# Nanobody variants against a Chitinophagaceae receiver domain protein

A phenylalanine projects from a helix at the heart of this site, with a methionine, a glutamate and an asparagine over the next two turns. The target is a response regulator receiver domain-containing protein from Chitinophagaceae, and the binder is a nanobody. Every structure here is computed, and every outcome is inferred from those models without any measurement.

Target sequence: MGYKILIADDDLEDLELIEEAIIAVEPEAELHKFTNGFAAMEYLNSRRDNELPCLIILDYNMPELNGSQWLSSVKNQTRYDQIPKIILSTSDAPVHVKECIDSGAAEYIVKPDTLMGLQSVAKRLVGMCRKPT

Starting nanobody: QWQLVESGGGLVQAGGSLRLSCTASGFALRDPATGWYRQTAGNEREWVAFITSNGPILYADSVKGRFTISRDNAKNTVYLQMNSLKPEDTAVYYCATIDTKYGGSISWGQGTPVTVSS

Here is the predicted structure of the unmutated complex.
């Protein structure tokens, strides 16, 4: 069984930590990692519908498009509607949470500061991913 | 040698138009996503427009309806048509390509200055 998961976060260390946590929960997860929101968007655009990820994880604090702007930019593309889009960010500002939810995030999760916390989040995130049959 | 070259910048009156060009040599622009960014003195670069290899086009809110990004694959060139220019559009404009193969690395041109006088 494999889960295809897209992760966009401009912090390479965070990408590695999130990947490790997801693999610990689901060793067969296939992760596609990007440090730039535009690269993540180009990746999605170049995929066939049967190649789309089952889960999209975005940081809020990205330099070109923040998480809410990224969500807004894909909101008009119905091929992504069934993919849960999750913000995973160090920011806990209520305005950022509201922006992301209004823009189509299924959840906004503040990054834990412990490995145990990150693994708990990863278990929850994998549970959102629709499994292929 | 591989490079991106911007052209078409200059001085223009408010309400006027300019067309910027970004030509690649050594690689095909249709393959990477391509964008335009701008930078005013003392500030970070901000994106302006973004075109995917074969899909959606995105604009910053400040330029929607006034700027148009397009691509001519035969000329290996991406354009930015800037209409209804405002003094706030004064900046150095940079072409950039984004390579998805390596997690989204960005390659920059040298920049072309645009000045919009009132």
């Amino acid at each position: 069984m494999g889960y295809k998961i897209l992760i966009a976060d401009d912090d390479l260390e965070d990408l590695e930590l999130i990947e490790e946590a997801i693999i610990a929960v689901e060793p067969e997860a296939e992760l596609h990692k990007f440090t730039n929101g535009f690269a993540a968007m180009e990746y999605l655009n170049s995929r066939r519908d049967n190649e789309l990820p089952c889960l999209i994880i975005l940081d809020y604090n990205m330099p070109e498009l923040n998480g809410s702007q990224w969500l807004s930019s894909v909101k008009n593309q119905t091929r992504y509607d069934q993919i849960p889009k999750i913000i995973l960010s160090t920011s806990d500002a209520p305005v950022h949470v509201k922006e992301c939810i209004d823009s189509g995030a299924a959840e906004y999760i503040v990054k834990p500061d412990t490995l145990m916390g990150l693994q708990s989040v990863a278990k929850r995130l994998v549970g959102m991913c629709r499994k292929p049959t | 040698q591989w490079q991106l070259v911007e052209s078409g910048g200059g001085l223009v009156q408010a309400g006027g138009s300019l067309r910027l060009s970004c030509t690649a040599s050594g690689f095909a622009l249709r393959d990477p996503a391509t964008g335009w960014y701008r930078q005013t003195a003392g500030n970070e670069r901000e994106w302006v427009a973004f075109i995917t290899s074969n899909g959606p086009i995105l604009y910053a809110d400040s330029v929607k309806g006034r700027f148009t990004i397009s691509r001519d694959n035969a000329k290996n060139t991406v354009y930015l048509q800037m209409n209804s220019l405002k003094p706030e559009d004064t900046a150095v404009y940079y072409c950039a390509t984004i390579d998805t193969k390596y997690g989204g690395s960005i390659s920059w041109g040298q920049g072309t200055p645009v000045t919009v006088s009132s």

Numbering runs sequentially along each chain and follows no antibody scheme. At the start, binder W47, F50, L58 and I98 surround target F38, binder S53 hydrogen-bonds to target E42, and the CDR3 backbone pairs with target T35. Each round mutates the template, meaning the best design so far.

## Round 1: G55->N

G55->N in CDR2 is predicted to be damaging. The glycine only grazes target N45, and the asparagine variant cannot be placed reliably on the target, so contacts offer no explanation. The starting design remains the template.

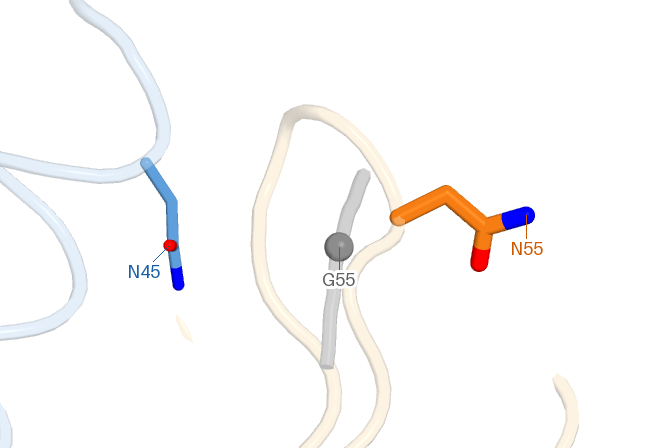
G55->N beside target N45, with the old side chain in gray, the new one in orange and the target in blue. Here and below, any dashes link polar atoms that lie close in one sampled model; a bond that most other predictions lack is treated as absent in the text.

## Round 2: D31->H

The predicted effect of D31->H in CDR1 is strongly positive. Aspartate brushes target E42, while histidine has no lasting partner. Elsewhere, binder Y37 gains a hydrogen bond to target E64, and binder T100 leaves target A39. Removing a negative charge near E42 may ease repulsion, but the contacts do not account for so large a change. H31 enters the template.

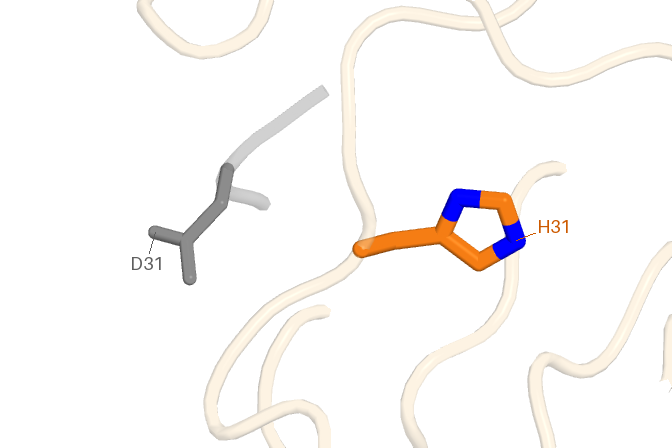
D31->H, with the old binder laid onto the new pose and no target residue close enough to draw.

## Round 3: G103->Y

G103->Y in CDR3 is predicted to be advantageous. Glycine offers only backbone hydrogen bonding to target T35. Tyrosine keeps that pairing and also rests against target L12, K33 and T35, so the ring probably helps by covering nonpolar surface that glycine cannot reach. Y103 is carried forward.

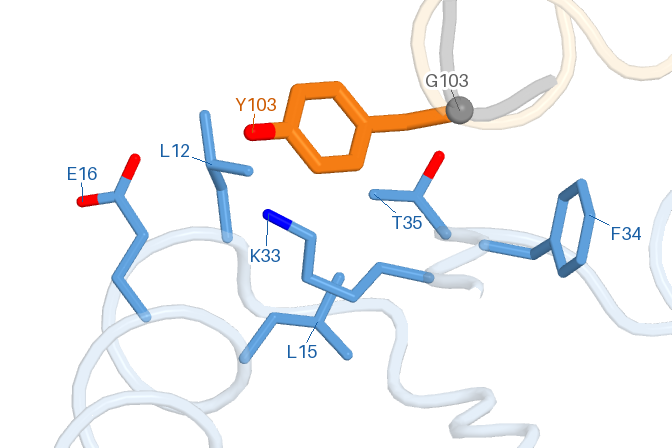
G103->Y among target L12, L15, E16, K33, F34 and T35.

## Round 4: G104->S

For G104->S, the next position in CDR3, the predicted effect is negative. Glycine skims target F34, N36 and A39. Serine hydrogen-bonds to the backbone of target T35, and binder T100 regains target A39. These gains do not explain the result, though the loop may need glycine's small size or backbone freedom. G104 stays.

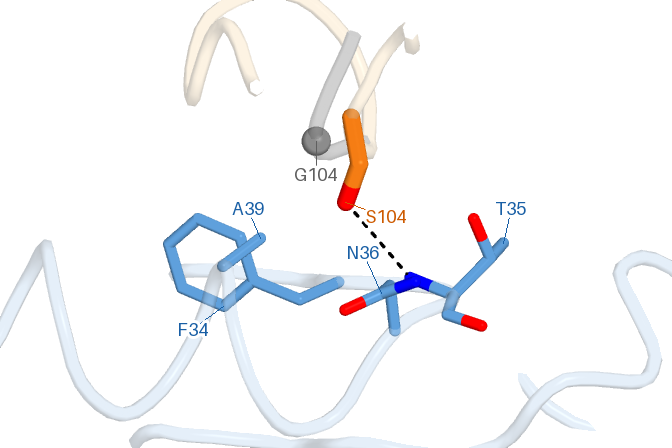
G104->S with target F34, T35, N36 and A39.

## Round 5: S53->F

S53->F in CDR2 is predicted to be severely damaging. Serine hydrogen-bonds to target E42 through both backbone and hydroxyl, whereas phenylalanine keeps only the backbone bond. Binder N54 also loses its bond to the backbone of target N45, although binder P56 reaches target Q77. The likely cost is replacing a carboxylate's polar partner with a bulky, nonpolar ring. The template keeps S53.

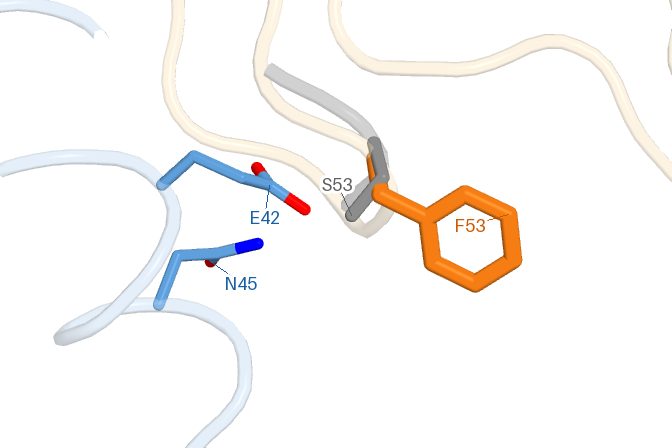
S53->F next to target E42 and N45.

## Round 6: F50->W

F50->W, at the start of CDR2, has a negative predicted effect. Either ring lies against target F38, but with tryptophan, binder N54 loses its bond to target N45, and binder T100 parts from target E42 and Y43. The larger ring may push neighboring contacts out of position. F50 is retained.

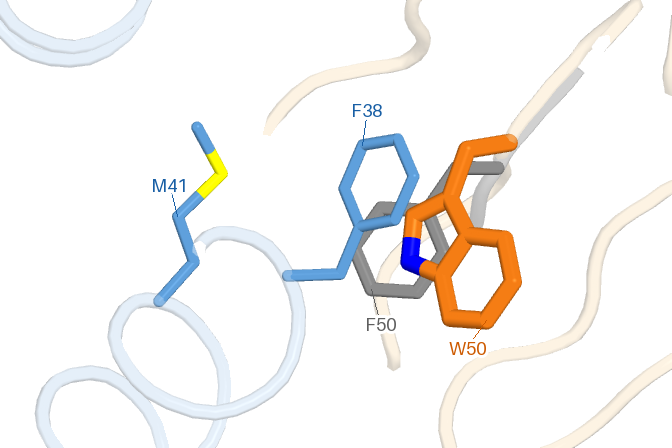
F50->W with target F38 and M41.

## Round 7: L58->Q

The predicted effect of L58->Q in CDR2 is strongly negative. Leucine sits against target M41 and S73, while the glutamine variant yields no trustworthy arrangement of the complex. A polar amide plausibly suits the surface around methionine poorly, but there are no new contacts to check this against. L58 stays.

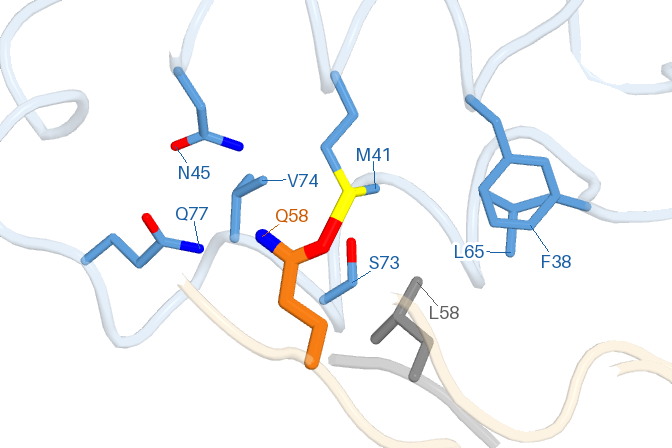
L58->Q amid target F38, M41, N45, L65, S73, V74 and Q77.

## Round 8: S53->R

S53->R is predicted to be damaging. Arginine keeps the backbone bond to target E42 and lies alongside that residue, but forms no salt bridge to replace the hydroxyl's hydrogen bond. The bond from binder N54 to target N45 disappears again. An opposite charge seems insufficient without serine's close fit, and the template is unchanged.

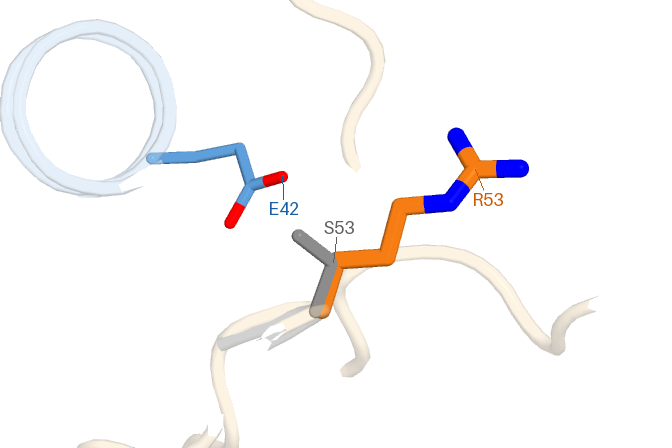
S53->R beside target E42.

## Round 9: L58->V

L58->V is predicted to be tolerated, ranking about level with the template. Valine preserves leucine's contacts with target M41 and S73 and adds target L65. A smaller branched hydrocarbon apparently does the same job. With no clear gain, leucine stays.

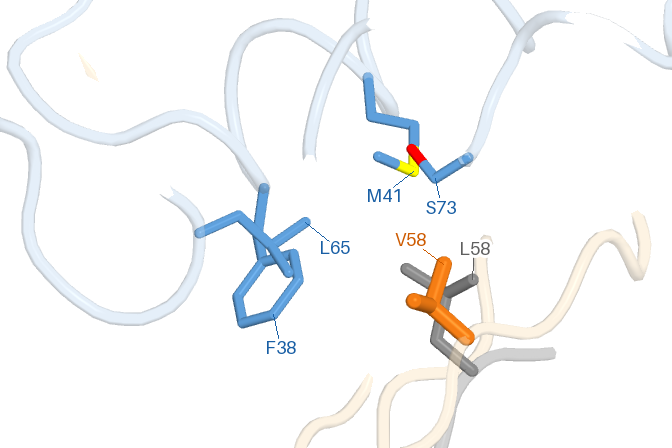
L58->V with target F38, M41, L65 and S73.

## Round 10: L58->T

With L58->T, the predicted effect is negative. Threonine touches target S73 but no longer M41. Binder Y37 and N54 lose their hydrogen bonds, while new contacts appear at target F38, N36 and E64. Threonine is close to valine in shape, so its polar hydroxyl is the likely problem, in keeping with the glutamine result. The mutation is dropped.

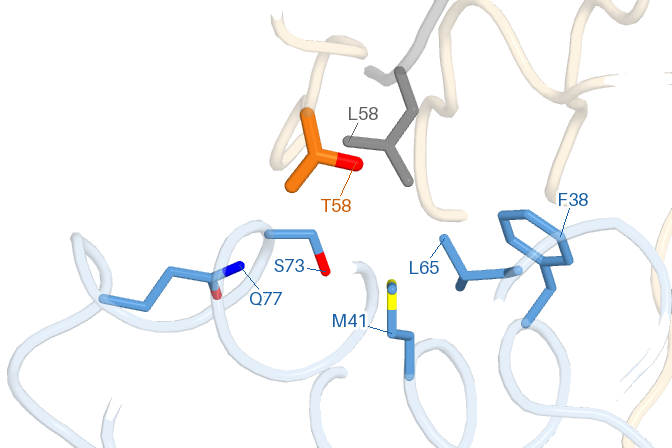
L58->T with target F38, M41, L65, S73 and Q77.

## Round 11: T100->K

In CDR3, T100->K is predicted to be highly damaging. Threonine nestles among target F34, E42 and Y43, whereas lysine holds no consistent contact. The framework shifts too: binder W47 trades target F38 and E64 for S73, and binder Y37 loses its bond to E64. A long, charged chain probably cannot fit this spot, even with a glutamate nearby. T100 remains.

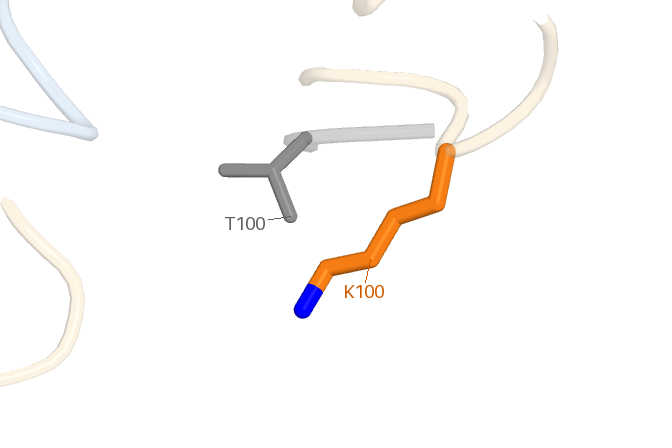
T100->K, with the old binder laid onto the new pose and no target residue within drawing range.

## Round 12: P56->F

P56->F in CDR2 has a positive predicted effect. Proline leans on target N45, while phenylalanine reaches target M41 and Q77. The ring likely extends the nonpolar cover that binder L58 already gives the methionine. F56 joins H31 and Y103 in the template.

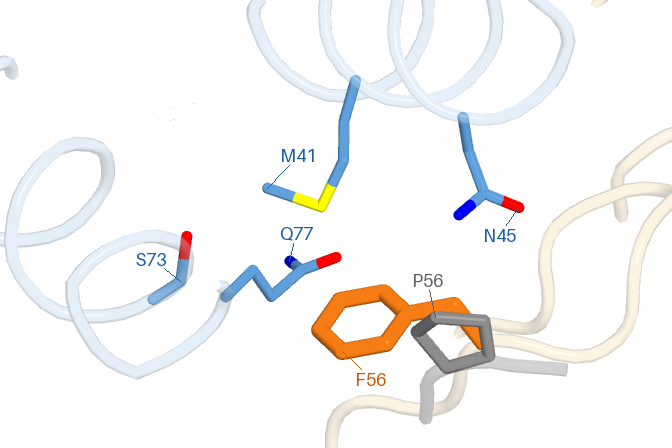
P56->F among target M41, N45, S73 and Q77.

## Round 13: F56->Y

The predicted effect of F56->Y is neutral. Tyrosine keeps the contact with target Q77, gives up M41 and hydrogen-bonds to the backbone of target S73. The new bond may roughly offset the lost packing. F56 stays.

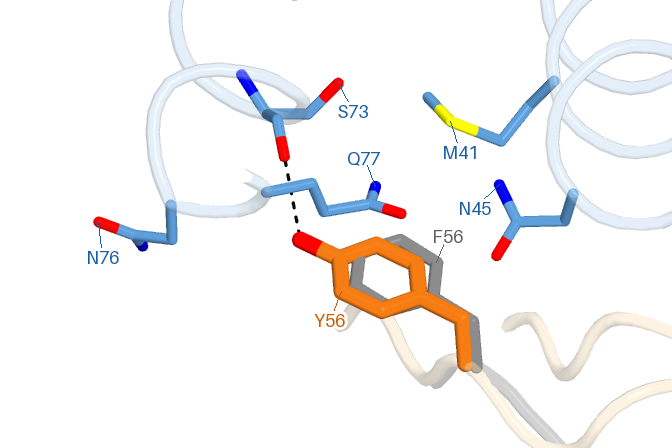
F56->Y among target M41, N45, S73, N76 and Q77.

## Round 14: G55->P

G55->P is predicted to be tolerated. Neither residue holds a contact with the target, and the ranking hardly moves although binder W47 loses its bond to the backbone of target E64. Glycine's flexibility therefore seems dispensable in this template, which leaves the earlier asparagine result unexplained. G55 is kept.

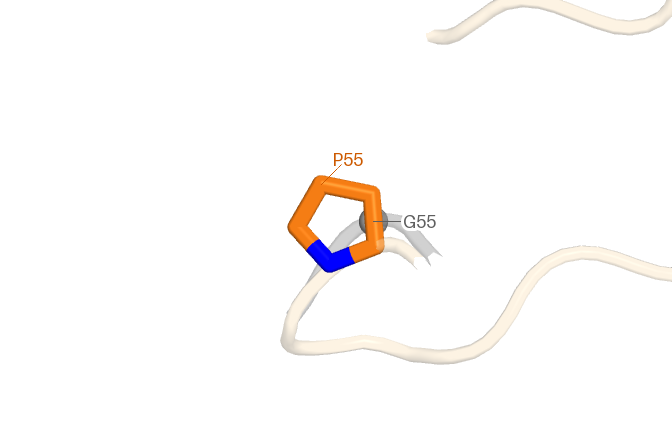
G55->P, with no target residue near enough to draw.

## Round 15: N54->Y

For N54->Y in CDR2, the predicted effect is negligible. Asparagine touches target N45 and hydrogen-bonds to its backbone, while tyrosine lies across N45 and S46 without that bond. Broader packing may compensate, which suggests that losing this bond need not by itself explain the earlier setbacks. N54 remains.

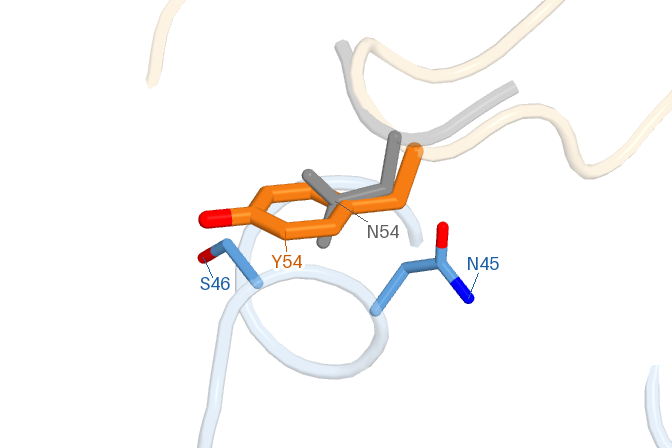
N54->Y beside target N45 and S46.

## Round 16: F50->W

On the template that now carries F56, F50->W is again predicted to be damaging. Contact with target F38 persists, but binder W47 and N54 lose their bonds to the target backbone, and binder T52 leaves target N45. New contacts, including a different hydrogen bond from N54 to N45, seem not to compensate. Both tryptophan rounds suggest that extra bulk here disturbs the surrounding fit. F50 stays.

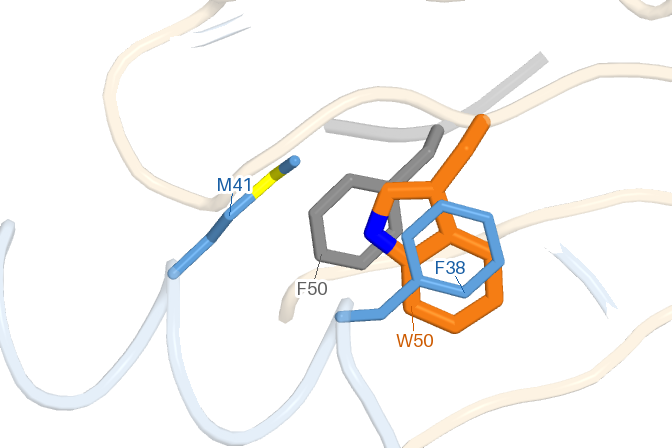
F50->W near target F38 and M41.

## Round 17: H31->D

The reversal H31->D is predicted to be tolerated. Neither residue makes a stable target contact. The large benefit seen in round 2 thus appears to depend on context, perhaps because Y103 and F56 now steady the complex, though the contacts do not settle this. The template keeps H31.

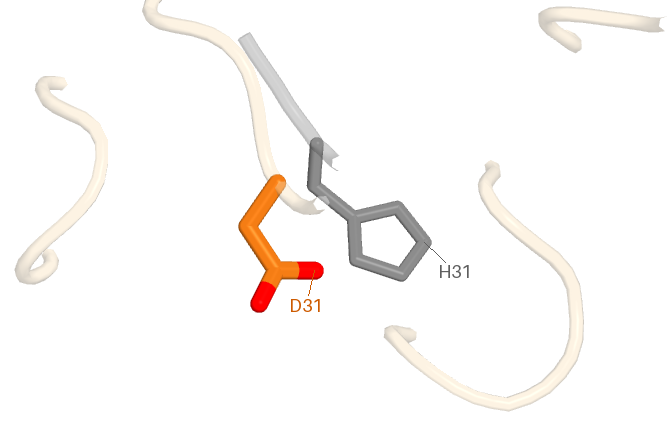
H31->D, with no target residue close enough to show.

## The design with D31->H, P56->F and G103->Y

The best design overall is the template from round 12. It is predicted to be far better than the start, and its interface is modelled with confidence.

Final nanobody: QWQLVESGGGLVQAGGSLRLSCTASGFALRHPATGWYRQTAGNEREWVAFITSNGFILYADSVKGRFTISRDNAKNTVYLQMNSLKPEDTAVYYCATIDTKYYGSISWGQGTPVTVSS

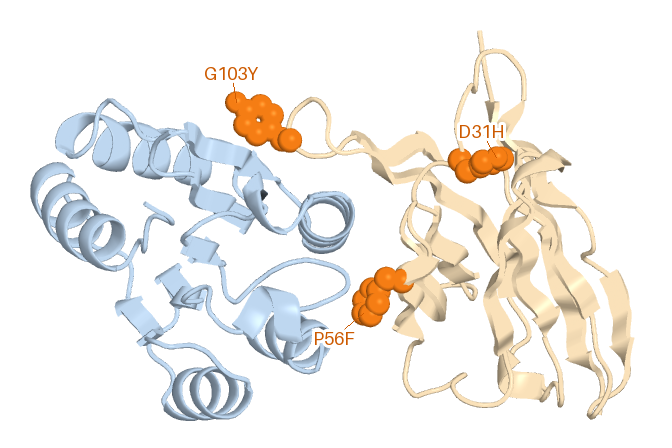
The whole final complex, with the target in pale blue, the binder in pale orange and the side chains that differ from the start as orange spheres.

## What this target wants from a binder

The predictions favor a nonpolar core around target F38, supplied by binder W47, F50 and I98, with phenylalanine preferred to tryptophan at 50. Binder Y37 and W47 also hold target E64, though no mutation tests 37, 47 or 98 directly. Near target M41, S73 and Q77, the models favor leucine or valine at binder 58 and phenylalanine or tyrosine at 56. In CDR3, they favor tyrosine at 103, covering target L12, L15 and K33 while its backbone pairs with T35.

Small residues are preferred at three binder positions: serine at 53 to hydrogen-bond with target E42, threonine at 100 against target F34, E42 and Y43, and glycine at 104. Binder 31, 54 and 55 accept the substitutions tried on the final template. The predictions argue against polar side chains at 58, bulk at 53, and long, positively charged side chains at 53 or 100, despite the nearby negative charge of target E42.